Side-chain preferences of a minibinder against a NUDIX hydrolase

An arginine on a strand, with a glutamate cluster and hydrophobic surface nearby, is the most distinctive residue of this site on a NUDIX hydrolase from Pseudomonadota. The binder is a helical protein of 76 residues that meets the site mainly through its third helix. Every structure and binding outcome described here is a computational prediction, not a measurement.

Target sequence: MPRHVCNACGHIHYENPRLIVGCVAEWEDRILLCRRAIEPRHGFWTLPAGFMENGETTTQAAIRETHEEAGADIFVDAPFALISIAHINQVHLFYRGKLRGSNYAAGEESLEVYLFTPEEIPWENLAFRSVTLCLEHYLADRKDGRFGFHEAQLGPL

Starting binder: MTLRELAAELAREGLRALDEAKARGDKAAGPELVRAFQRSARELKEFARRHGLSGHRTDRIIDRFEIDVLLLYEMI

Predicted starting complex, target first:
């Protein structure tokens, strides 16, 4: 693993992969998505997700990111997808969860937030391949009536 | 120019670089795109430092840039 040593203090600096945490959250058979207000992929749809912060658990990160991006309060059911994207040093962890109520509101990074039926999901306008992969697994499992845990890797195309 | 505006401009530059690499069929462009991204991330952080910007909103803008631009490169 590459390391940097500060010549002035001898401190070792570690460069670690970043962990991104998000959630597939449901309300009455509908899935919560956020329409991006920011570049890149302005106007495309995504799942709420972001960097895990120091001092929180992964479930706390999923809850916090869902609240920040979508104004929604959730409780978390289970970890659902772990996606390694090694060539960009990112790991994405998605939970499945449920909204505590039907309230949501777009945060600063969202143009809008919406609860989609499976048939309404805008597949051609999802922002990132990791979101598409996660939702594909989610809907397949839901159709089968059994949620598993999915490990996957995304590499250069 | 604000931090958010700079982040948006740098993100658009990253998308353009990706599209150009795809258009020319350059399957080996990944390292070059990563280096360009690293320069852009450094520029964004330096802009924040020079203007005395800090705090949750500043950190989130920088974090979101780093997450989302690299996610585009997952497609190379």
């Amino acid at each position: 693993m590459p390391r940097h040593v500060c010549n002035a203090c001898g401190h070792i600096h570690y460069e670690n992969p970043r962990l991104i945490v998000g959630c597939v959250a449901e309300w009455e058979d509908r899935i919560l998505l956020c329409r991006r207000a920011i570049e890149p992929r302005h106007g495309f749809w995504t799942l709420p997700a972001g960097f895990m912060e120091n001092g929180e658990t992964t479930t706390q990160a999923a809850i916090r990111e869902t609240h920040e991006e979508a104004g929604a309060d959730i409780f978390v059911d289970a970890p659902f997808a772990l996606i390694s994207i090694a060539h960009i040093n990112q790991v994405h962890l998605f939970y499945r969860g449920k909204l505590r109520g039907s309230n949501y509101a777009a945060g600063e990074e969202s143009l809008e937030v919406y609860l989609f039926t499976p048939e309404e999901i805008p597949w051609e306008n999802l922002a990132f391949r990791s979101v598409t992969l996660c939702l594909e697994h989610y809907l397949a499992d839901r159709k089968d009536g059994r949620f598993g845990f999915h490990e996957a890797q995304l590499g250069p195309l | 120019m604000t931090l958010r505006e700079l982040a948006a401009e740098l993100a658009r530059e990253g998308l353009r670089a990706l599209d150009e690499a795809k258009a020319r069929g350059d399957k080996a462009a990944g390292p070059e795109l990563v280096r360009a991204f690293q320069r852009s991330a450094r520029e964004l952080k330096e802009f924040a430092r020079r203007h005395g910007l800090s705090g949750h909103r500043t950190d989130r803008i920088i974090d979101r840039f780093e997450i989302d631009v690299l996610l585009l490169y997952e497609m190379i």

That arginine is target R36, and the cluster comprises target E65, E68, E69 and E109. Each step mutates the incumbent, the best binder so far, and is compared with it. Mutated positions always belong to the binder.

Step 1 changes R to N at position 57 and L to D at position 72, both in helix 3. R57 forms a salt bridge with target E108, and L72 rests against target P40 and R41. Predicted affinity decreases sharply, and the incumbent stays. The variant cannot be placed reliably on the target, so the lost charge pair and the lost hydrophobic contact are only possible causes.

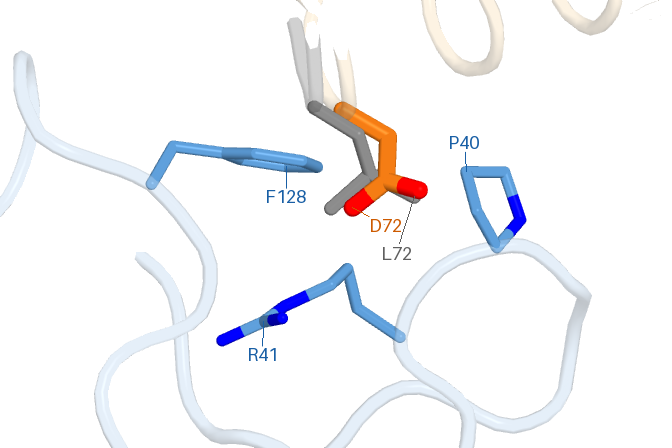
L to D at position 72 beside target P40, R41 and F128, with the old side chain gray, the new one orange and target residues blue. Here and below, any dashes link polar atoms that lie close in one sampled model; the text goes by what most predictions agree on, which may be fewer bonds.

Step 2 changes E to D at position 74, late in helix 3, where the glutamate touches target I85 and hydrogen-bonds to the backbone of target R129. Predicted affinity increases, and the mutation is kept. D74 lies against target I85, H87 and I88, makes backbone hydrogen bonds with H87 and R129, and forms a salt bridge with R129. The shorter side chain probably lets this end of the helix settle closer, since binder L71 also gains contact with target I88.

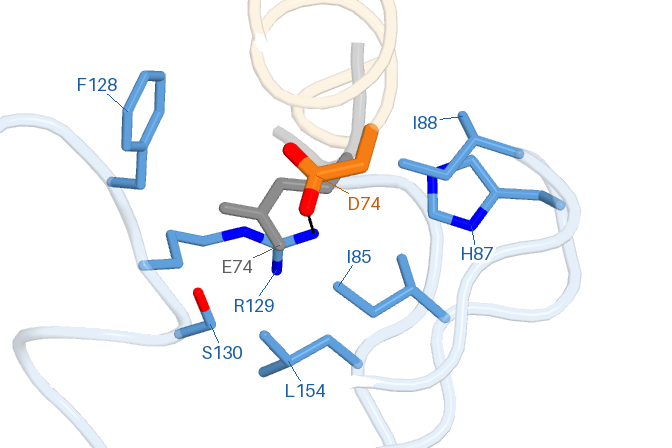
E to D at position 74, with target I85, H87, I88 and R129.

Step 3 pairs D to R at position 59 with L to P at position 70, both in helix 3. D59 has no lasting target contact, while L70 leans on target I88. The pair increases predicted affinity and is carried forward. R59 grazes target E53, and P70 keeps the I88 contact. A positive charge may suit the acidic surroundings, or the compact proline may fit better, but the effects are not separated.

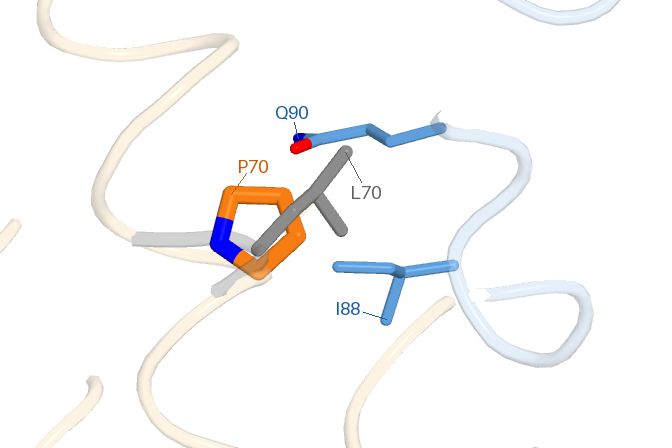
L to P at position 70, with target I88 and Q90.

Step 4 changes A to E at position 11 in helix 1 and D to E at position 63 in helix 3. A11 sits against target E39 and P40, and D63 against target F51. A large decrease in predicted affinity follows, and neither mutation is kept. No dependable bound arrangement emerges, though a glutamate at position 11 could plausibly crowd the target loop and repel E39.

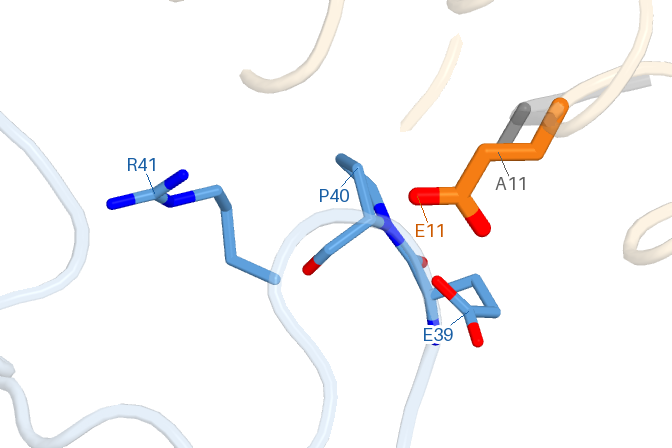
A to E at position 11, superimposed on the earlier design's pose, with target E39, P40 and R41.

Step 5 changes R to T at position 64, midway along helix 3. This arginine forms salt bridges with target E69 and E109, hydrogen-bonds to the backbone of target A49, and touches target I38, while lying near the like charge of target R36. Predicted affinity decreases greatly, so the arginine stays. T64 retains only the I38 contact. Threonine is short and neutral, and the lost polar network apparently outweighs any relief from repulsion.

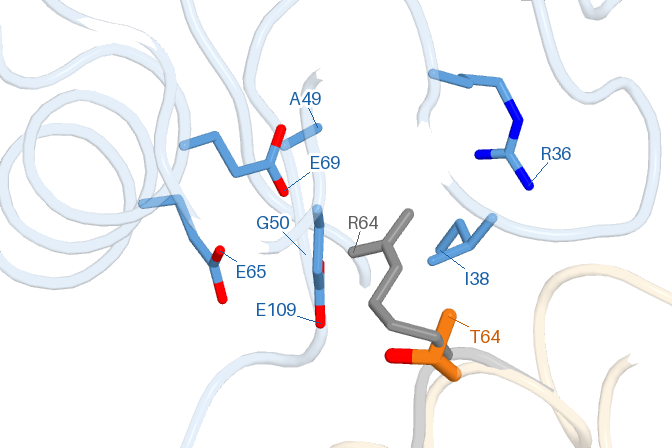
R to T at position 64, with target R36, I38, A49, E69 and E109.

Step 6 combines V to L at position 69 with L to E at position 72. V69 skims target P40, and L72 covers target P40 and R41. The result is a steep decrease in predicted affinity, and the incumbent stands. L69 still only skims the proline, while E72 keeps both contacts and adds a salt bridge with R41. That bridge may not repay the cost of partly burying a carboxylate, although the larger residue at position 69 could also contribute.

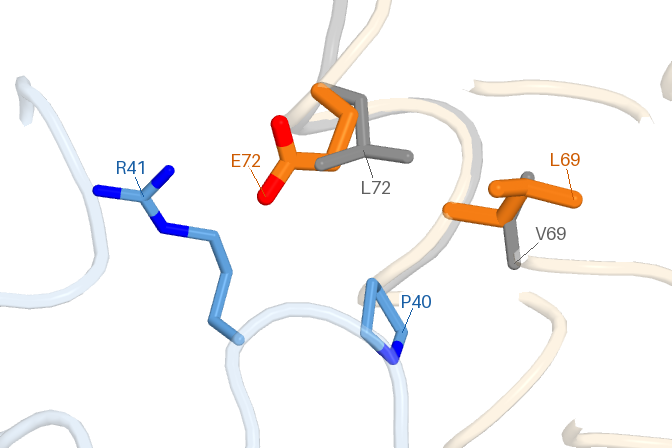
L to E at position 72 and V to L at position 69, with target P40 and R41.

Step 7 changes R to Y at position 12 in helix 1, where the arginine has a salt bridge with target E39. Predicted affinity is essentially unchanged, and the mutation is not adopted. Y12 makes no persistent target contact, which suggests that this salt bridge contributes little.

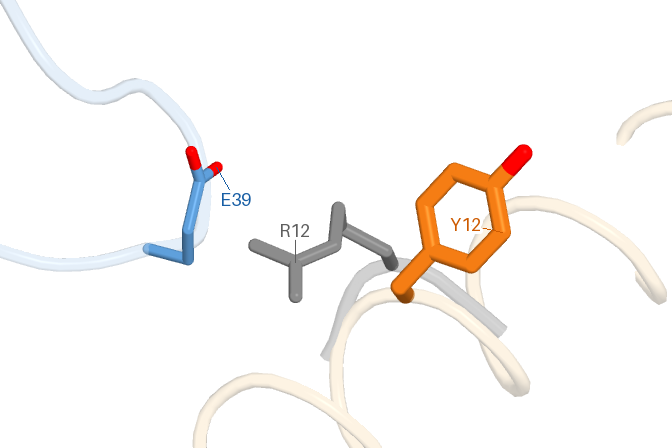
R to Y at position 12, with target E39.

Step 8 changes D to N at position 68 and L to Q at position 72. D68, in helix 3, forms a salt bridge with target R36 and touches target P40 and F128, while L72 meets target P40 and R41. Predicted affinity decreases strongly, and both are dropped. N68 offers R36 a hydrogen bond in place of the salt bridge, and Q72 loses R41. Either the missing charge or the reduced packing could be responsible.

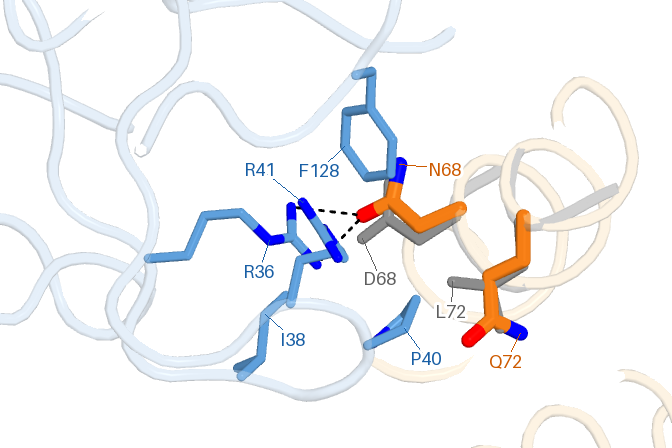
D to N at position 68 and L to Q at position 72, with target R36, P40, R41 and F128.

Step 9 changes P to I at position 70, where the proline contacts target I88. This decreases predicted affinity, and proline remains. I70 touches the same residue, so the contacts do not explain the difference. Proline's shape or its effect on the local backbone may matter.

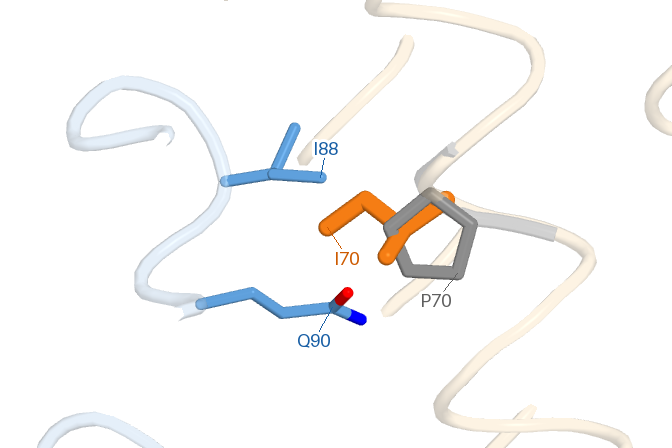
P to I at position 70, with target I88 and Q90.

Step 10 joins R to S at position 57 with D to N at position 68. The original residues form salt bridges with target E108 and R36, respectively. Predicted affinity decreases by a wide margin, leaving the incumbent in place. S57 has no stable partner, and N68 again hydrogen-bonds to R36. Both variants carrying N68 fare poorly, consistent with a need for charge there, but neither isolates it.

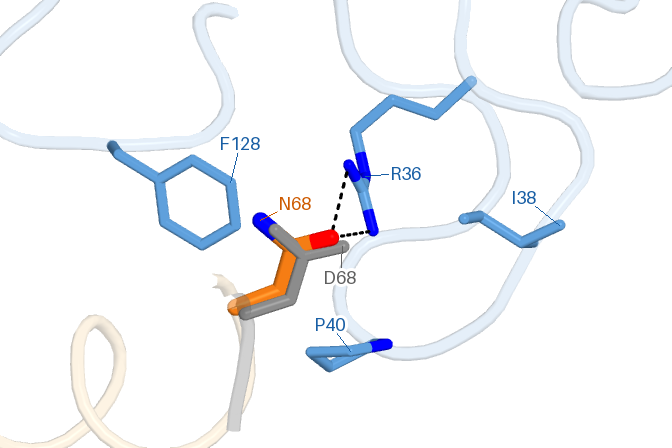
D to N at position 68, with target R36, I38, P40 and F128.

Step 11 changes R to Y at position 12 and D to F at position 68, whose present side chains pair with target E39 and R36, respectively. There is a large decrease in predicted affinity, and the variant is set aside. Y12 has no regular contact, while F68 lies against target R36, I38, P40 and F128 without a salt bridge. Because Y12 alone is neutral, F68 is the likely cause, and extra packing seems a poor substitute for balancing the charge of R36.

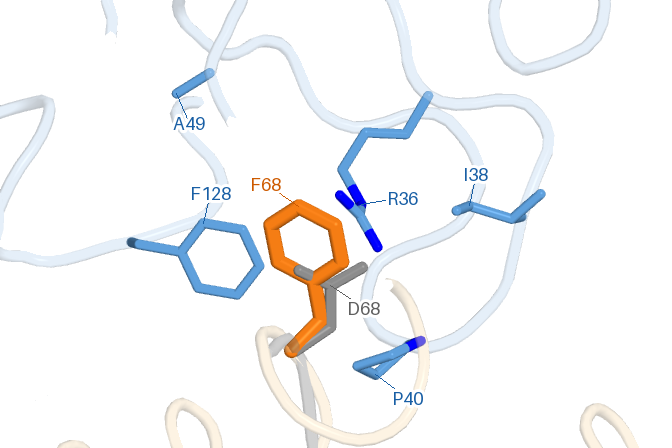
D to F at position 68, with target R36, I38, P40 and F128.

Step 12 changes V to Y at position 34 in helix 2, where the valine only brushes target H87. Predicted affinity increases, making this variant the incumbent. Y34 rests on target I88 and hydrogen-bonds to target N89. Tyrosine appears to span a gap that valine cannot, supplying both a ring for packing and a polar tip.

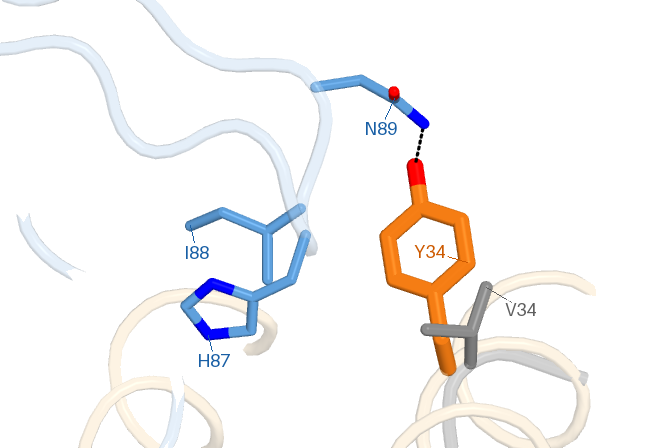
V to Y at position 34, with target H87, I88 and N89.

Step 13 changes R to E at position 57 and L to F at position 71. R57 pairs with target E108, and L71, in helix 3, nestles among target I88, H92 and F128. Together they decrease predicted affinity sharply and are discarded. E57 places a negative charge next to E108, while F71 adds contacts with target I85 and S130. Repulsion is a plausible cause, though crowding by the ring cannot be excluded.

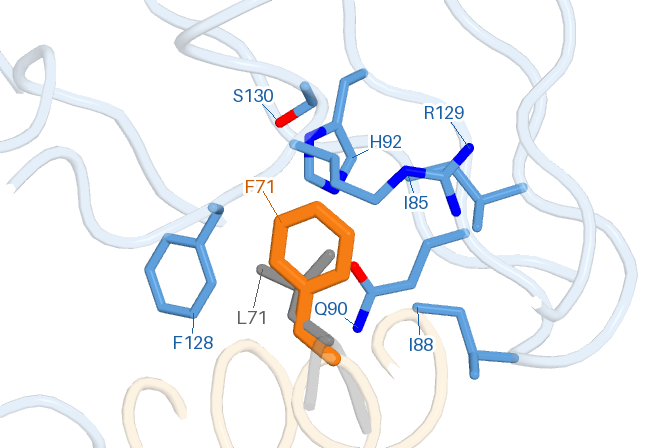
L to F at position 71, with target I85, I88, H92, F128 and S130.

Step 14 changes H to R at position 56, early in helix 3, where the histidine has marginal contact with target E68. Predicted affinity stays about level, and the incumbent is retained. R56 forms salt bridges with target E53 and E68 but also approaches target R64, so attraction and repulsion may roughly cancel.

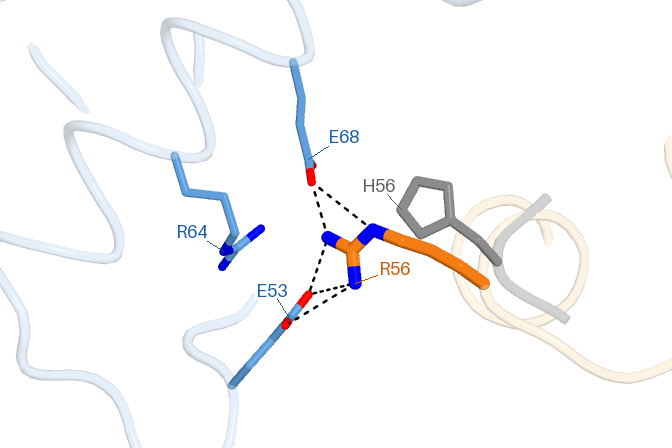
H to R at position 56, with target E53, R64 and E68.

Step 15 combines H to R at position 56, Y to L at position 73 and D to T at position 74. H56 lightly touches target E68, Y73 lightly touches target H87, and D74 now makes a backbone hydrogen bond with target R129. An increase in predicted affinity brings all three into the incumbent. R56 repeats its contacts from step 14, L73 gains packing on target I88 and a backbone hydrogen bond with H87, and T74 makes only glancing contacts. Binder Y34 also gains a hydrogen bond to the I88 backbone. Since R56 alone is neutral, the benefit probably involves positions 73 and 74, perhaps through a better fit to this target loop.

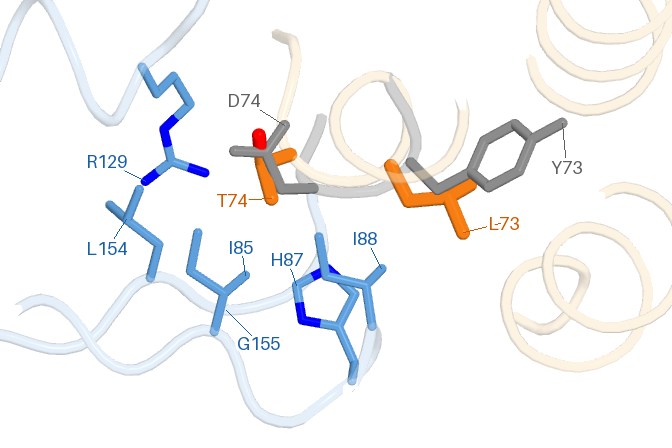
D to T at position 74 and Y to L at position 73, with target I85, H87, I88 and R129.

Step 16 changes L to Q at position 15, a helix 1 residue with no consistent target contact. Predicted affinity shows no clear change, and leucine stays. Q15 just reaches target P40 and R41, apparently too lightly to matter.

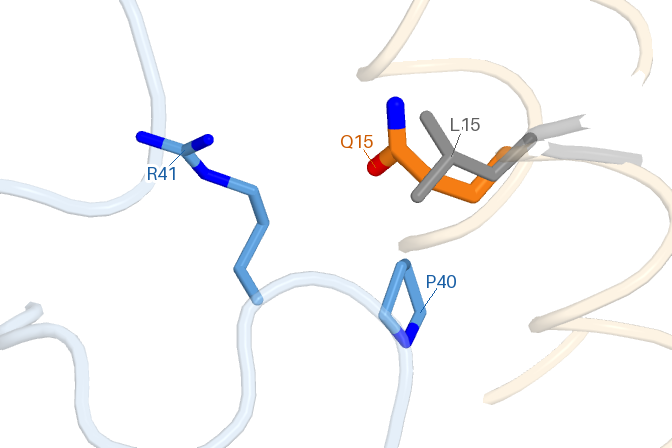
L to Q at position 15, with target P40 and R41.

Step 17 pairs L to Q at position 15 with L to V at position 18, also in helix 1. Neither leucine holds a contact with the target. Predicted affinity increases, and both mutations are kept. Q15 again brushes target P40 and R41, and V18 remains off the interface. Elsewhere, binder I76 gains a backbone hydrogen bond with target L157, while binder A8 and M75 lose some packing. Comparison with step 16 implicates V18, alone or together with Q15. Its contacts offer no explanation, though altered packing between the binder's helices is possible.

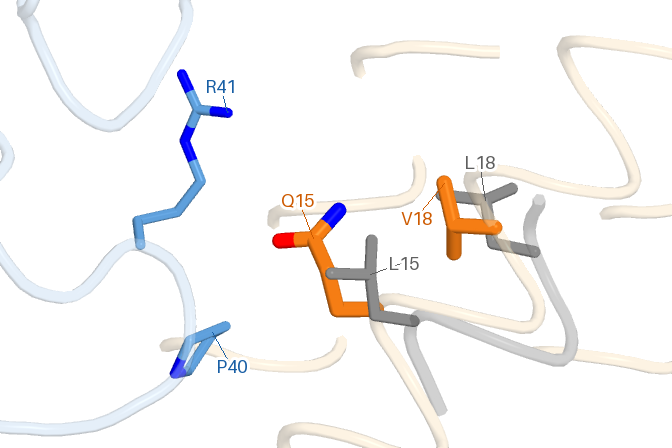
L to Q at position 15 and L to V at position 18, with target P40 and R41.

Step 18 changes D to E at position 63, I to F at position 67 and I to F at position 76. D63 touches target F51, I67 in helix 3 lies on target I20, G50 and F51, and the terminal I76 shares a backbone hydrogen bond with target L157. Predicted affinity decreases, and none is adopted. E63 keeps its contact, F67 additionally reaches target A49 and H92, and F76 loses the hydrogen bond and merely grazes target R129. Binder E66 also loses a backbone hydrogen bond with target Q90. The bulkier residues may disturb these backbone interactions, but no single mutation can be blamed.

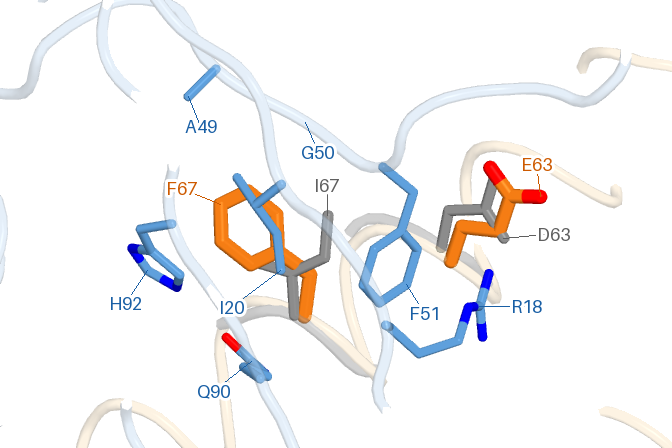
I to F at position 67 and D to E at position 63, with target I20, A49, G50, F51, Q90 and H92.

Step 19 changes R to F at position 60 and P to R at position 70. R60, in helix 3, forms salt bridges with target E65, E68, E69 and E109, and P70 rests on target I88. Predicted affinity decreases greatly, and the incumbent holds. Neither new residue finds a lasting partner, the binder shifts on the target, and binder R64 loses its hold on target E109. Each mutation seems mismatched, with a nonpolar ring at an acidic patch and a charge at a hydrophobic one.

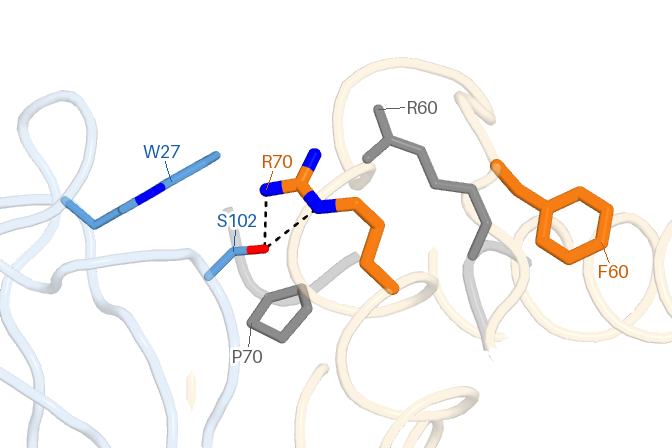
R to F at position 60 and P to R at position 70, with the old binder superimposed on the new pose and target W27 and S102 drawn.

The best design overall is the variant from step 17. Relative to the start it carries Q15, V18, Y34, R56, R59, P70, L73 and T74. Its predicted affinity is much higher than that of the starting binder, and its interface is modelled with confidence.

Final binder: MTLRELAAELAREGQRAVDEAKARGDKAAGPELYRAFQRSARELKEFARRHGLSGRRTRRIIDRFEIDVPLLLTMI

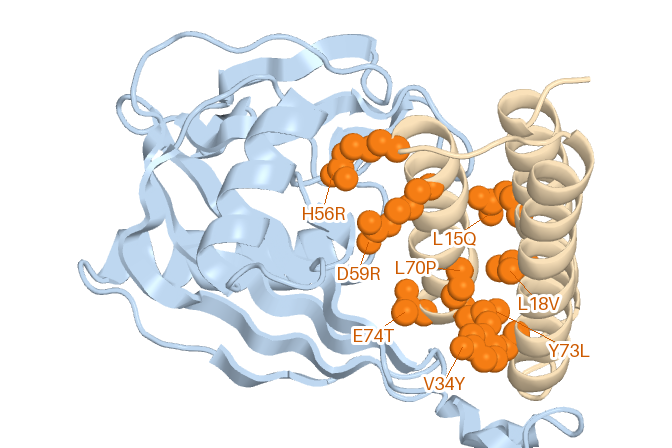
The whole final complex, with the target pale blue, the binder pale orange and side chains that differ from the start shown as orange spheres.

The predictions favor a binder whose third helix matches the target's charges. Binder R60 and R64 serve the glutamate cluster, binder R57 pairs with target E108, and binder D68 answers target R36. The evidence is most direct for arginine at position 64 and next strongest for aspartate at position 68, whereas positions 57 and 60 are changed only alongside others.

Further along that helix, the predictions favor nonpolar side chains of moderate size: I67 on target I20, G50 and F51, L71 among target I88, H92 and F128, and L72 on target P40 and R41. The target loop from H87 to N89 is best met by binder P70 and L73, together with a tyrosine at position 34 that both packs and hydrogen-bonds. Positions 12, 15 and 56 tolerate the single mutations tried, and valine at position 18 appears to help indirectly when Q15 is present.

The predictions disfavor variants that remove or reverse the charges at positions 57, 60, 64 and 68. With less certainty, because the mutations come in combinations, they also disfavor a polar residue at position 72, glutamate in place of the small A11, and phenylalanine at position 67 or 71. An added salt bridge or broader packing does not by itself increase predicted affinity, and the favored designs extend the interface while preserving the central charge pairs.